# Editing a nanobody against an archaeal DUF424 protein

The target was a DUF424 domain-containing protein from Archaea, possibly a single domain of it.

Target sequence: MIYLKINKTEQNEIIALCDSNLIGKSFSEKDLNLDVNERFYKGDVLDEDKIVKILMNARNINIVGEEAMRLAVKHNIVEKENIIKIKNIPHSIIFEI

Starting nanobody, numbered sequentially rather than by an antibody scheme: QVQLQESGGGLVQPGGSLRLSCAASGFTVSTYQMRWYRQAPGEEREFVAFISGSRGYTNYADSVKGRFTISRDNGKNTLYLQMNSLKPEDTAVYFCVAFRAFIPSSWGQGTQVTVSS

Predicted starting complex, target first:
């Protein structure tokens, strides 16, 4: 199951896409840290089509987890070479420059 | 400095065609995911199409599928949007953007993980 969370700041909006089973967990490997903070990642469960439409209109996207990443790769939102793994948890951030 | 310059817009009758261009400087269009968006007055911008950086896979908004084609010419470092069978609802300002993925090097580049408190 995948959560989608819209995180708004004064100047930015970050769409977080995360596997539900990762909420509240932390992963560390060498210099890399991934904290799957509930406030940032726990959002709504939406249909795949709705998730894709939101991601196509997003300026900043943060993706964590195998299910979330499979969806993003399937729709070519993320390329495989742009995915890192922290304790085998896939993670990627893409953003408008 | 990354810069993008759109051109090719204009007035056209329904059913007509236009080709938009987006000339890039400061980066290579084939290495970034490139997207077209459009925005009508008083509305939020709307996704139109993208092309992935390394493989060149494309996606389109449902409203433009079969009518619009995104492409790039790497020799001219230019992104294109071919718009055919144009409709009144396609009226908007069209602009291009580049998307970058954050890719940590093996050392020293770091990975940003955003955490809100």
């Amino acid at each position: 199951m995948i959560y989608l969370k819209i995180n708004k700041t004064e100047q930015n909006e970050i769409i977080a896409l995360c596997d539900s089973n990762l909420i509240g967990k932390s992963f560390s490997e060498k210099d890399l840290n991934l904290d799957v903070n509930e406030r940032f990642y726990k959002g709504d469960v939406l249909d795949e089509d709705k998730i894709v439409k939101i991601l196509m209109n997003a300026r900043n996207i943060n993706i964590v987890g195998e299910e979330a990443m499979r969806l993003a790769v399937k729709h070519n939102i993320v390329e495989k070479e742009n995915i890192i793994k922290i304790k085998n948890i896939p993670h990627s951030i893409i953003f408008e420059i | 400095q990354v810069q993008l310059q759109e051109s090719g817009g204009g007035l056209v009758q329904p059913g007509g065609s236009l080709r938009l261009s987006c000339a890039a400087s400061g980066f290579t269009v084939s290495t970034y995911q490139m997207r077209w968006y459009r925005q009508a007055p008083g509305e939020e911008r709307e996704f139109v199409a993208f092309i992935s950086g390394s493989r060149g896979y494309t996606n389109y908004a449902d409203s433009v599928k079969g009518r619009f084609t995104i492409s790039r010419d790497n020799g001219k470092n230019t992104l294109y949007l071919q718009m055919n069978s144009l409709k009144p609802e396609d009226t908007a300002v069209y602009f291009c953007v580049a998307f970058r993925a954050f890719i940590p090097s093996s050392w020293g580049q770091g990975t940003q993980v955003t955490v809100s408190s």

Every structure and every verdict on binding below came from computation, and none was measured in an experiment.

## 1. R to E at position 100

The first mutant changed R to E at position 100, in the binder's CDR3 loop, and was a poorer predicted binder than the starting sequence. R100 had rested against target F95 and I97, with a hydrogen bond between its backbone and that of F95. With glutamate, the model could not place the binder reliably. The shorter, acidic side chain may have covered these hydrophobic residues less well, and the edit was dropped.

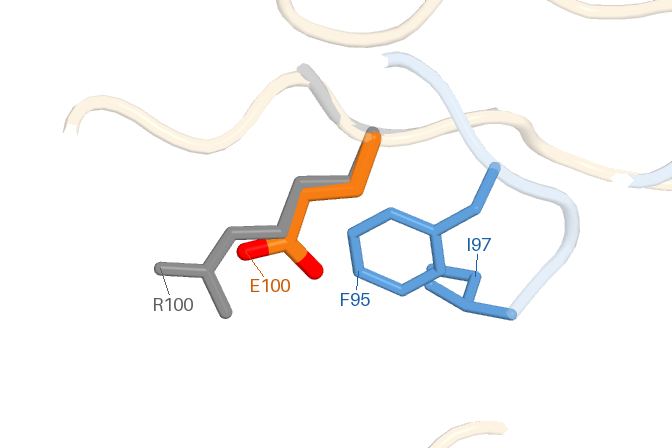
R to E at position 100, with the old side chain in gray, the new one in orange, and target F95 and I97 in blue. Dashes in these pictures mark polar contacts in a single prediction; the text follows the consensus of the predictions, so the two can differ.

## 2. R to N at position 55

In CDR2, R to N at position 55 left predicted binding essentially unchanged. The arginine had only grazed target E79, and the asparagine only grazed target N76, so there was probably little to gain or lose. The parent sequence, meaning the best design so far, kept R55.

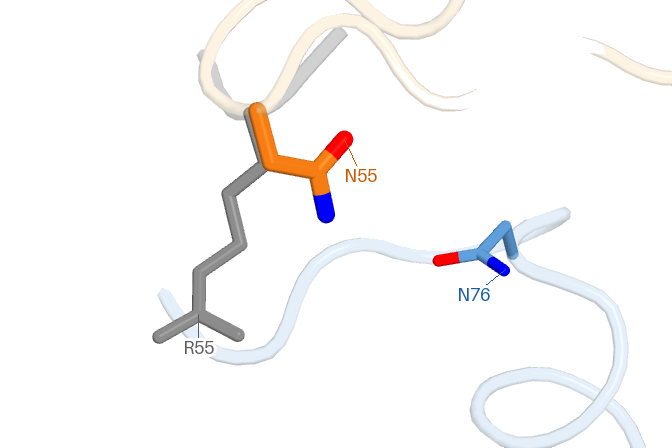
R to N at position 55, shown with target N76.

## 3. G to Q at position 53

Another CDR2 edit, G to Q at position 53, was computed to be about neutral. Glutamine preserved the hydrogen bond from the binder backbone to target E79 and added one to target N82. A new hydrogen bond can cost as much in lost hydration and flexibility as it returns, which may have happened here. G53 stayed.

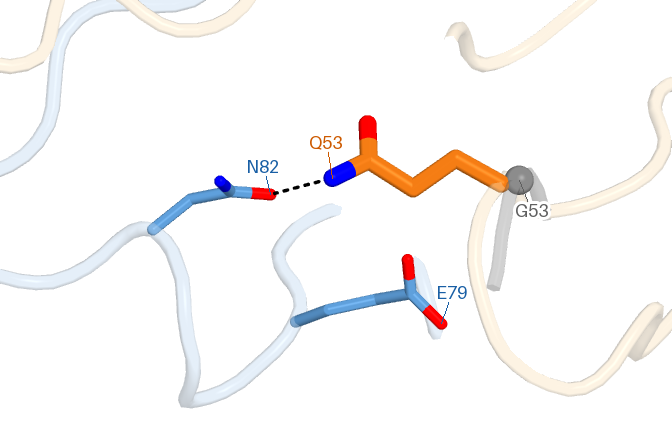
G to Q at position 53, shown with target E79 and N82.

## 4. F to G at position 99

Changing F to G at position 99, in CDR3, was predicted to destabilize the complex severely. The phenyl ring had lain against target A58, R59, F95 and E96, and without it no dependable binding arrangement emerged. Glycine probably left that space empty while making the loop more flexible. The edit was discarded.

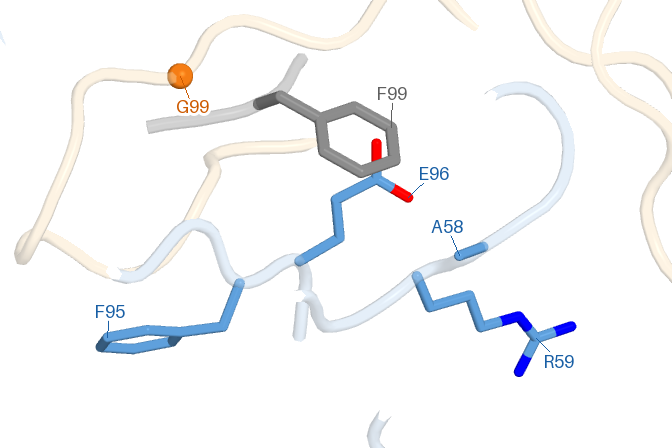
F to G at position 99, shown with target A58, R59, F95 and E96.

## 5. R to K at position 35

The mutant with R to K at position 35, in CDR1, was far less likely to bind, by the model. R35 had formed hydrogen bonds to the target backbone at L55 and M56, whereas the lysine mutant's placement was uncertain. Both side chains are positive, so the result suggested a need for arginine's reach and its flat guanidinium group, which can serve neighboring carbonyls at once. R35 was retained.

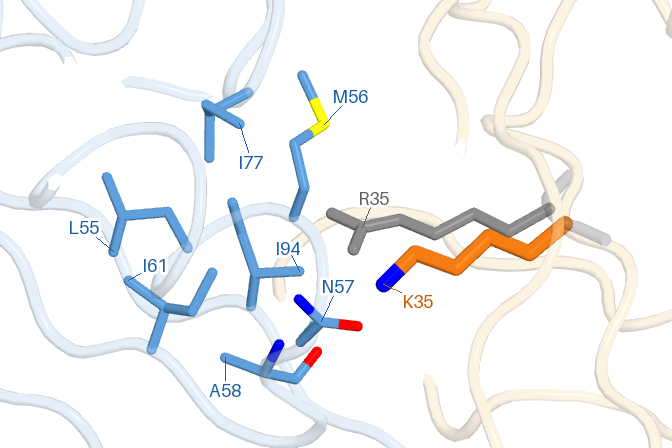
R to K at position 35, with nearby target residues including L55, M56, N57 and A58.

## 6. F to R at position 99

Changing F to R at position 99, in CDR3, was predicted to stabilize the complex greatly. Where phenylalanine had pressed against target A58, R59, F95 and E96, arginine formed a hydrogen bond to the backbone of A58 and leaned on target I94. Its long stem and polar tip plausibly suited a site offering both a hydrophobic side chain and a backbone carbonyl.

The binder also shifted on the target. Its Q33 traded a hydrogen bond to the backbone of target I77 for bonds to target E79 and the backbone of target N76, and its F102 came against target S92. Binder Y32 lost touch with target I97, and binder R35 lost its bond to target L55. Some of the gain may therefore have come from the new fit as a whole. This mutant became the parent sequence.

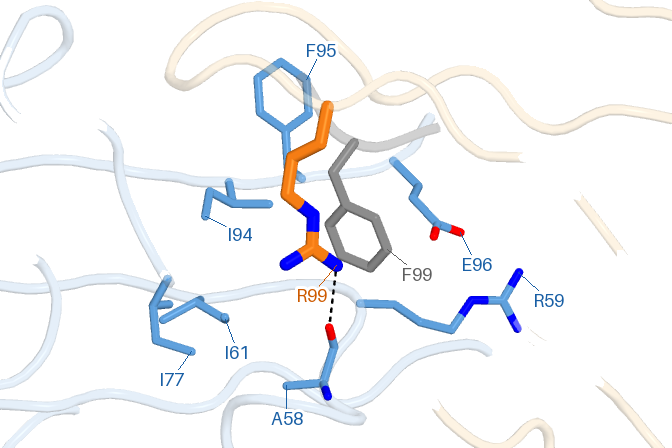
F to R at position 99, with target residues including A58, R59, I94, F95 and E96.

## 7. F to W at position 102

Further along CDR3, F to W at position 102 gave a better predicted binder. F102 had covered target I84, S92 and I93, all in strands, and formed a backbone-to-backbone hydrogen bond with I93. Tryptophan kept these contacts, reached target H91 and added a hydrogen bond to the backbone of target N82.

The larger indole ring, with an NH donor that phenylalanine lacks, seemed to match this patch more fully. Although binder Q33 lost its bond to target E79, W102 was carried forward alongside R99.

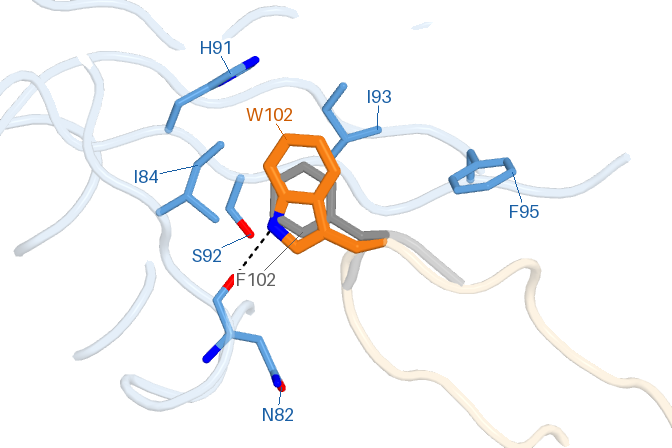
F to W at position 102, shown with target N82, I84, H91, S92, I93 and F95.

## 8. P to I at position 104

The CDR3 edit P to I at position 104 was computed to be unfavorable. Proline had touched target F95 and I97, but isoleucine kept only I97. Elsewhere, target E96 gained a salt bridge with binder R99 and a contact with binder S105. These additions apparently failed to make up for the lost F95 contact, or for the rigidity that proline lends a loop. The parent sequence kept P104.

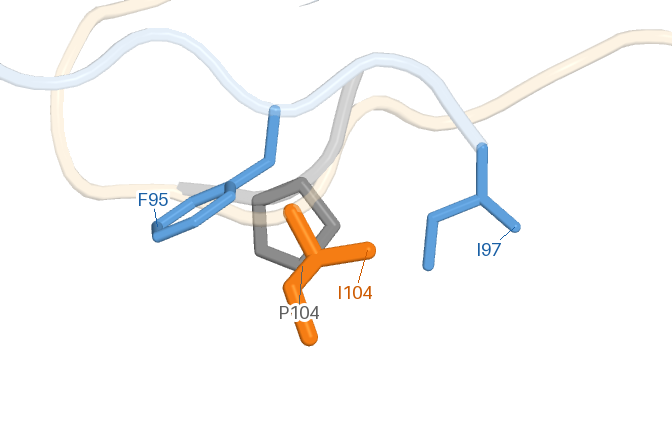
P to I at position 104, shown with target F95 and I97.

## 9. R to H at position 55

With R to H at position 55, in CDR2, the mutant was about as likely to bind as the parent sequence, by the model. Neither residue made a lasting contact with the target, in keeping with the neutral result for asparagine. The edit was not adopted.

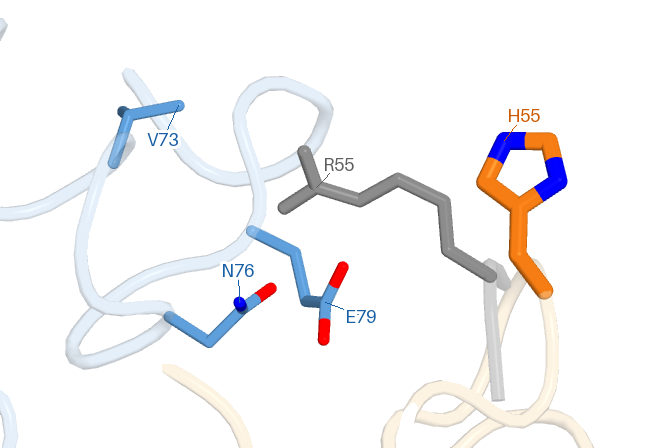
R to H at position 55, shown with target V73, N76 and E79.

## 10. A to M at position 101

The edit A to M at position 101, in CDR3, produced a much poorer predicted binder. Alanine's methyl group had sat against target N82, and with methionine the model found no convincing way to seat the binder. The longer side chain may have had too little room, so A101 remained.

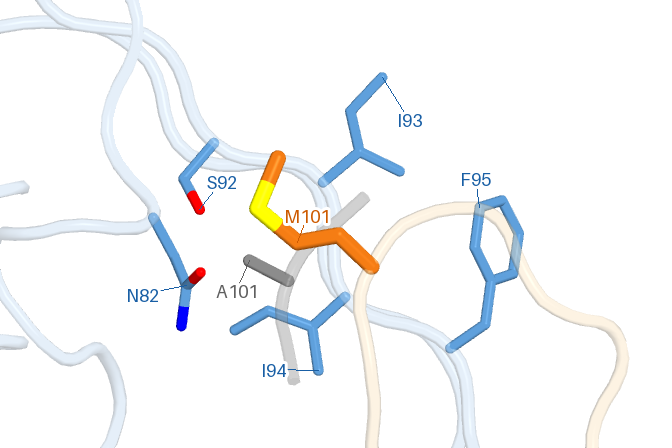
A to M at position 101, shown with target N82, S92, I93, I94 and F95.

## 11. I to S at position 103

Also in CDR3, I to S at position 103 was predicted to destabilize the complex strongly. Both residues merely brushed target F95. At target M56, binder N59 gained a contact while binder Y37 lost its hydrogen bond to the backbone. The local contacts did not explain so large a drop, though isoleucine may have helped hold the loop in shape. The edit was rejected.

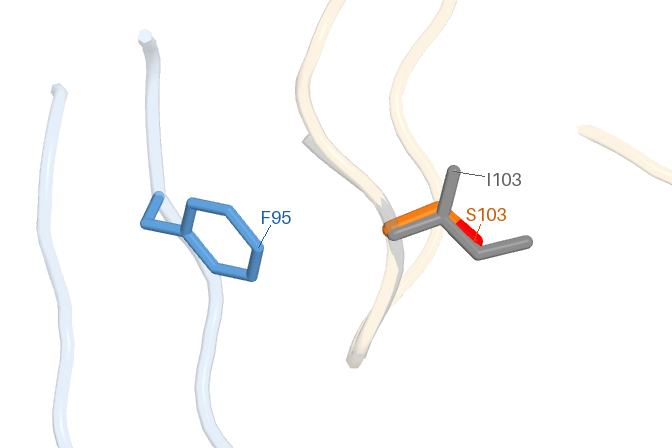
I to S at position 103, shown with target F95.

## 12. W to R at position 102

Changing W to R at position 102, in CDR3, was computed to be highly unfavorable. Arginine retained the contact with target I84 and the backbone pairing with target I93. It gave up the packing against target H91, S92 and I93 and the hydrogen bond to target N82, although binder Q33 regained its bond to target E79. This strand surface appeared to prefer a broad aromatic ring to a flexible, charged chain, and W102 stayed.

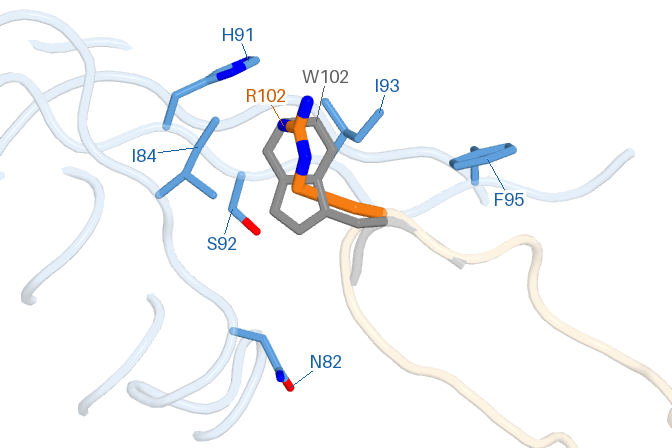
W to R at position 102, shown with target N82, I84, H91, S92, I93 and F95.

## 13. S to V at position 52

In CDR2, S to V at position 52 made the nanobody more likely to bind, by the model. In the parent sequence, serine had only skimmed target N76 and E79. Valine settled against E79, and binder Q33 recovered its hydrogen bond to that same glutamate.

Glutamate has nonpolar carbons beneath its charged tip, so valine may have supported the stem while leaving the tip available to binder Q33. V52 joined R99 and W102 in the parent sequence.

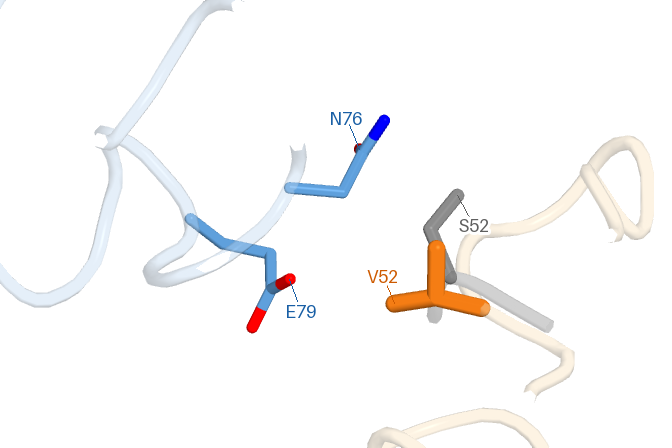
S to V at position 52, shown with target N76 and E79.

## 14. I to V at position 103

The CDR3 edit I to V at position 103 made no appreciable difference to predicted binding. Like isoleucine, valine had only a glancing contact with target F95. Set beside the serine mutant, this suggested that a branched hydrophobic residue mattered here, perhaps for the binder's own structure. The parent sequence kept I103.

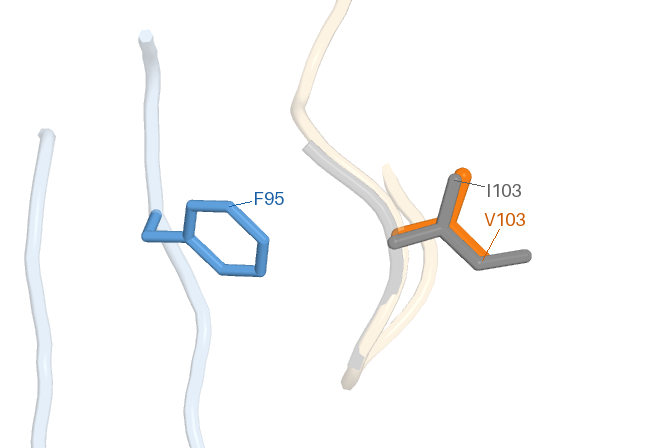
I to V at position 103, shown with target F95.

## 15. A to Q at position 101

The mutant carrying A to Q at position 101, in CDR3, was a far poorer predicted binder. Alanine had touched only target N82. Glutamine lay against target V78 and N82 and formed hydrogen bonds to target S92 and to the target backbone at E79 and N82.

Elsewhere, binder Y37 left the backbone of target M56 to touch and bond with target E96. That glutamate also gained a salt bridge with binder R99 but lost its hydrogen bond to binder W107. Making room for glutamine may have strained the wider interface by more than the new contacts repaid. The edit was dropped.

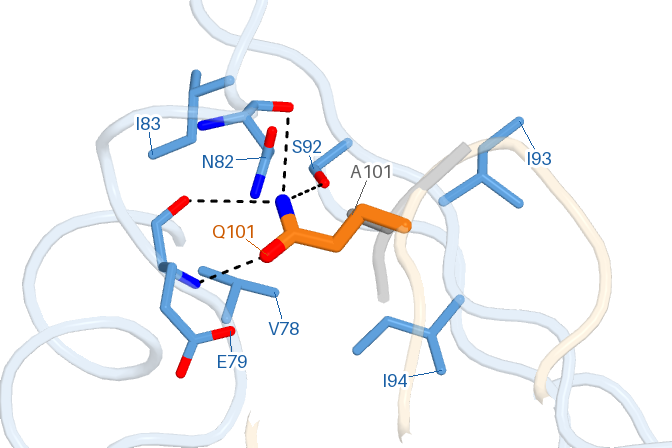
A to Q at position 101, with target residues including V78, E79, N82 and S92.

## 16. R to Y at position 99

With R to Y at position 99, in CDR3, the complex was predicted to be sharply destabilized. Tyrosine reproduced arginine's hydrogen bond to the backbone of target A58 and its contact with target I94, so the contacts alone did not account for the loss. Since phenylalanine and glycine had also fared poorly relative to arginine, positive charge or flexible reach may have been what mattered. R99 was retained.

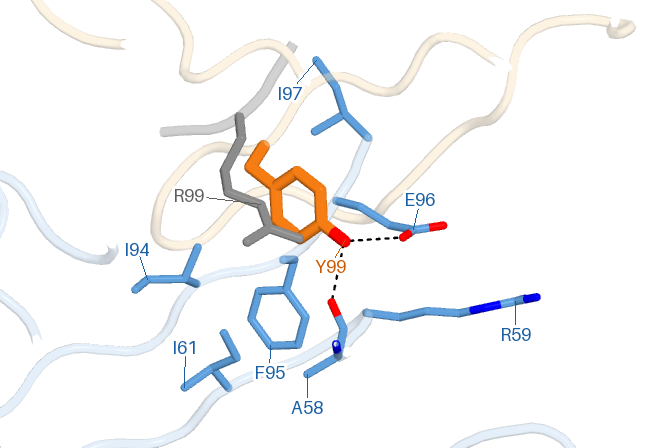
R to Y at position 99, with target residues including A58, R59, I94 and E96.

## 17. A to L at position 101

The CDR3 edit A to L at position 101 was computed to be strongly unfavorable. Alanine had fitted against target N82, but the leucine mutant could not be positioned with any certainty. Methionine, glutamine and leucine differ in shape and polarity yet are all larger than alanine, making crowding the simplest shared explanation. A101 stayed.

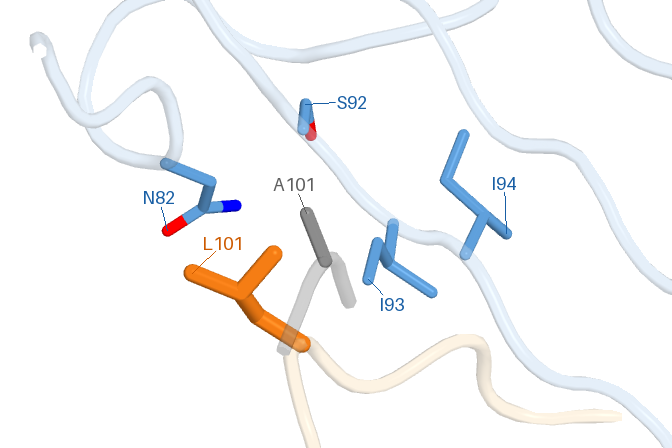
A to L at position 101, shown with target N82, S92, I93 and I94.

## The final design

The best design combined S to V at position 52, F to R at position 99 and F to W at position 102. It was a far better predicted binder than the starting nanobody, and its interface was modelled with confidence.

Final sequence: QVQLQESGGGLVQPGGSLRLSCAASGFTVSTYQMRWYRQAPGEEREFVAFIVGSRGYTNYADSVKGRFTISRDNGKNTLYLQMNSLKPEDTAVYFCVARRAWIPSSWGQGTQVTVSS

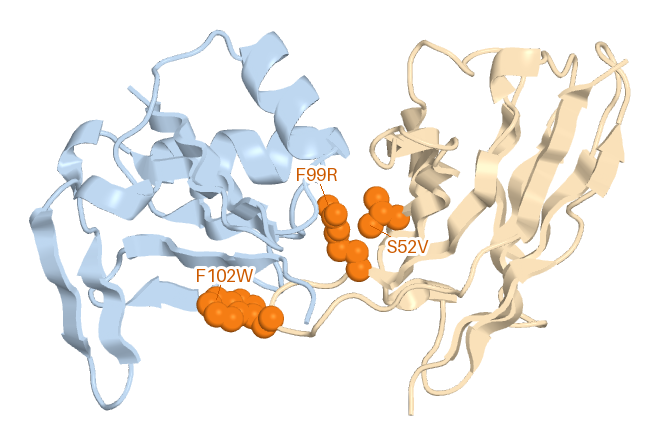
The whole final complex, with the target in pale blue, the binder in pale orange, and the edited side chains V52, R99 and W102 as orange spheres.

## What this target wanted from a binder

The predictions favored a CDR3 that paired its backbone with the target's, through binder W102 with target I93 and binder S105 with target F95. Along that loop, they preferred arginine at 99 to reach target A58 and I94, a small alanine at 101 beside target N82, and tryptophan at 102 to spread over the strand surface. Isoleucine or valine suited position 103, and proline at 104 covered target F95 and I97.

Outside CDR3, the model favored arginine at 35 to bond with the backbone of target M56, and valine at 52 against target E79. Other binder residues carried contacts but were never edited: Y37, F47 and F50 around target M56, Q33 and Y57 at target N76, R45 against target R59 despite their like charges, and W107 at target E96. Binder positions 53 and 55 tolerated the edits tried without benefiting from them.

The predictions argued against lysine at 35, glycine or an aromatic ring at 99, glutamate at 100, bulk at 101, arginine at 102, serine at 103 and isoleucine at 104. They favored side chains matched to the size and chemistry of each site, and extra hydrogen bonds or salt bridges alone did not ensure a better predicted binder.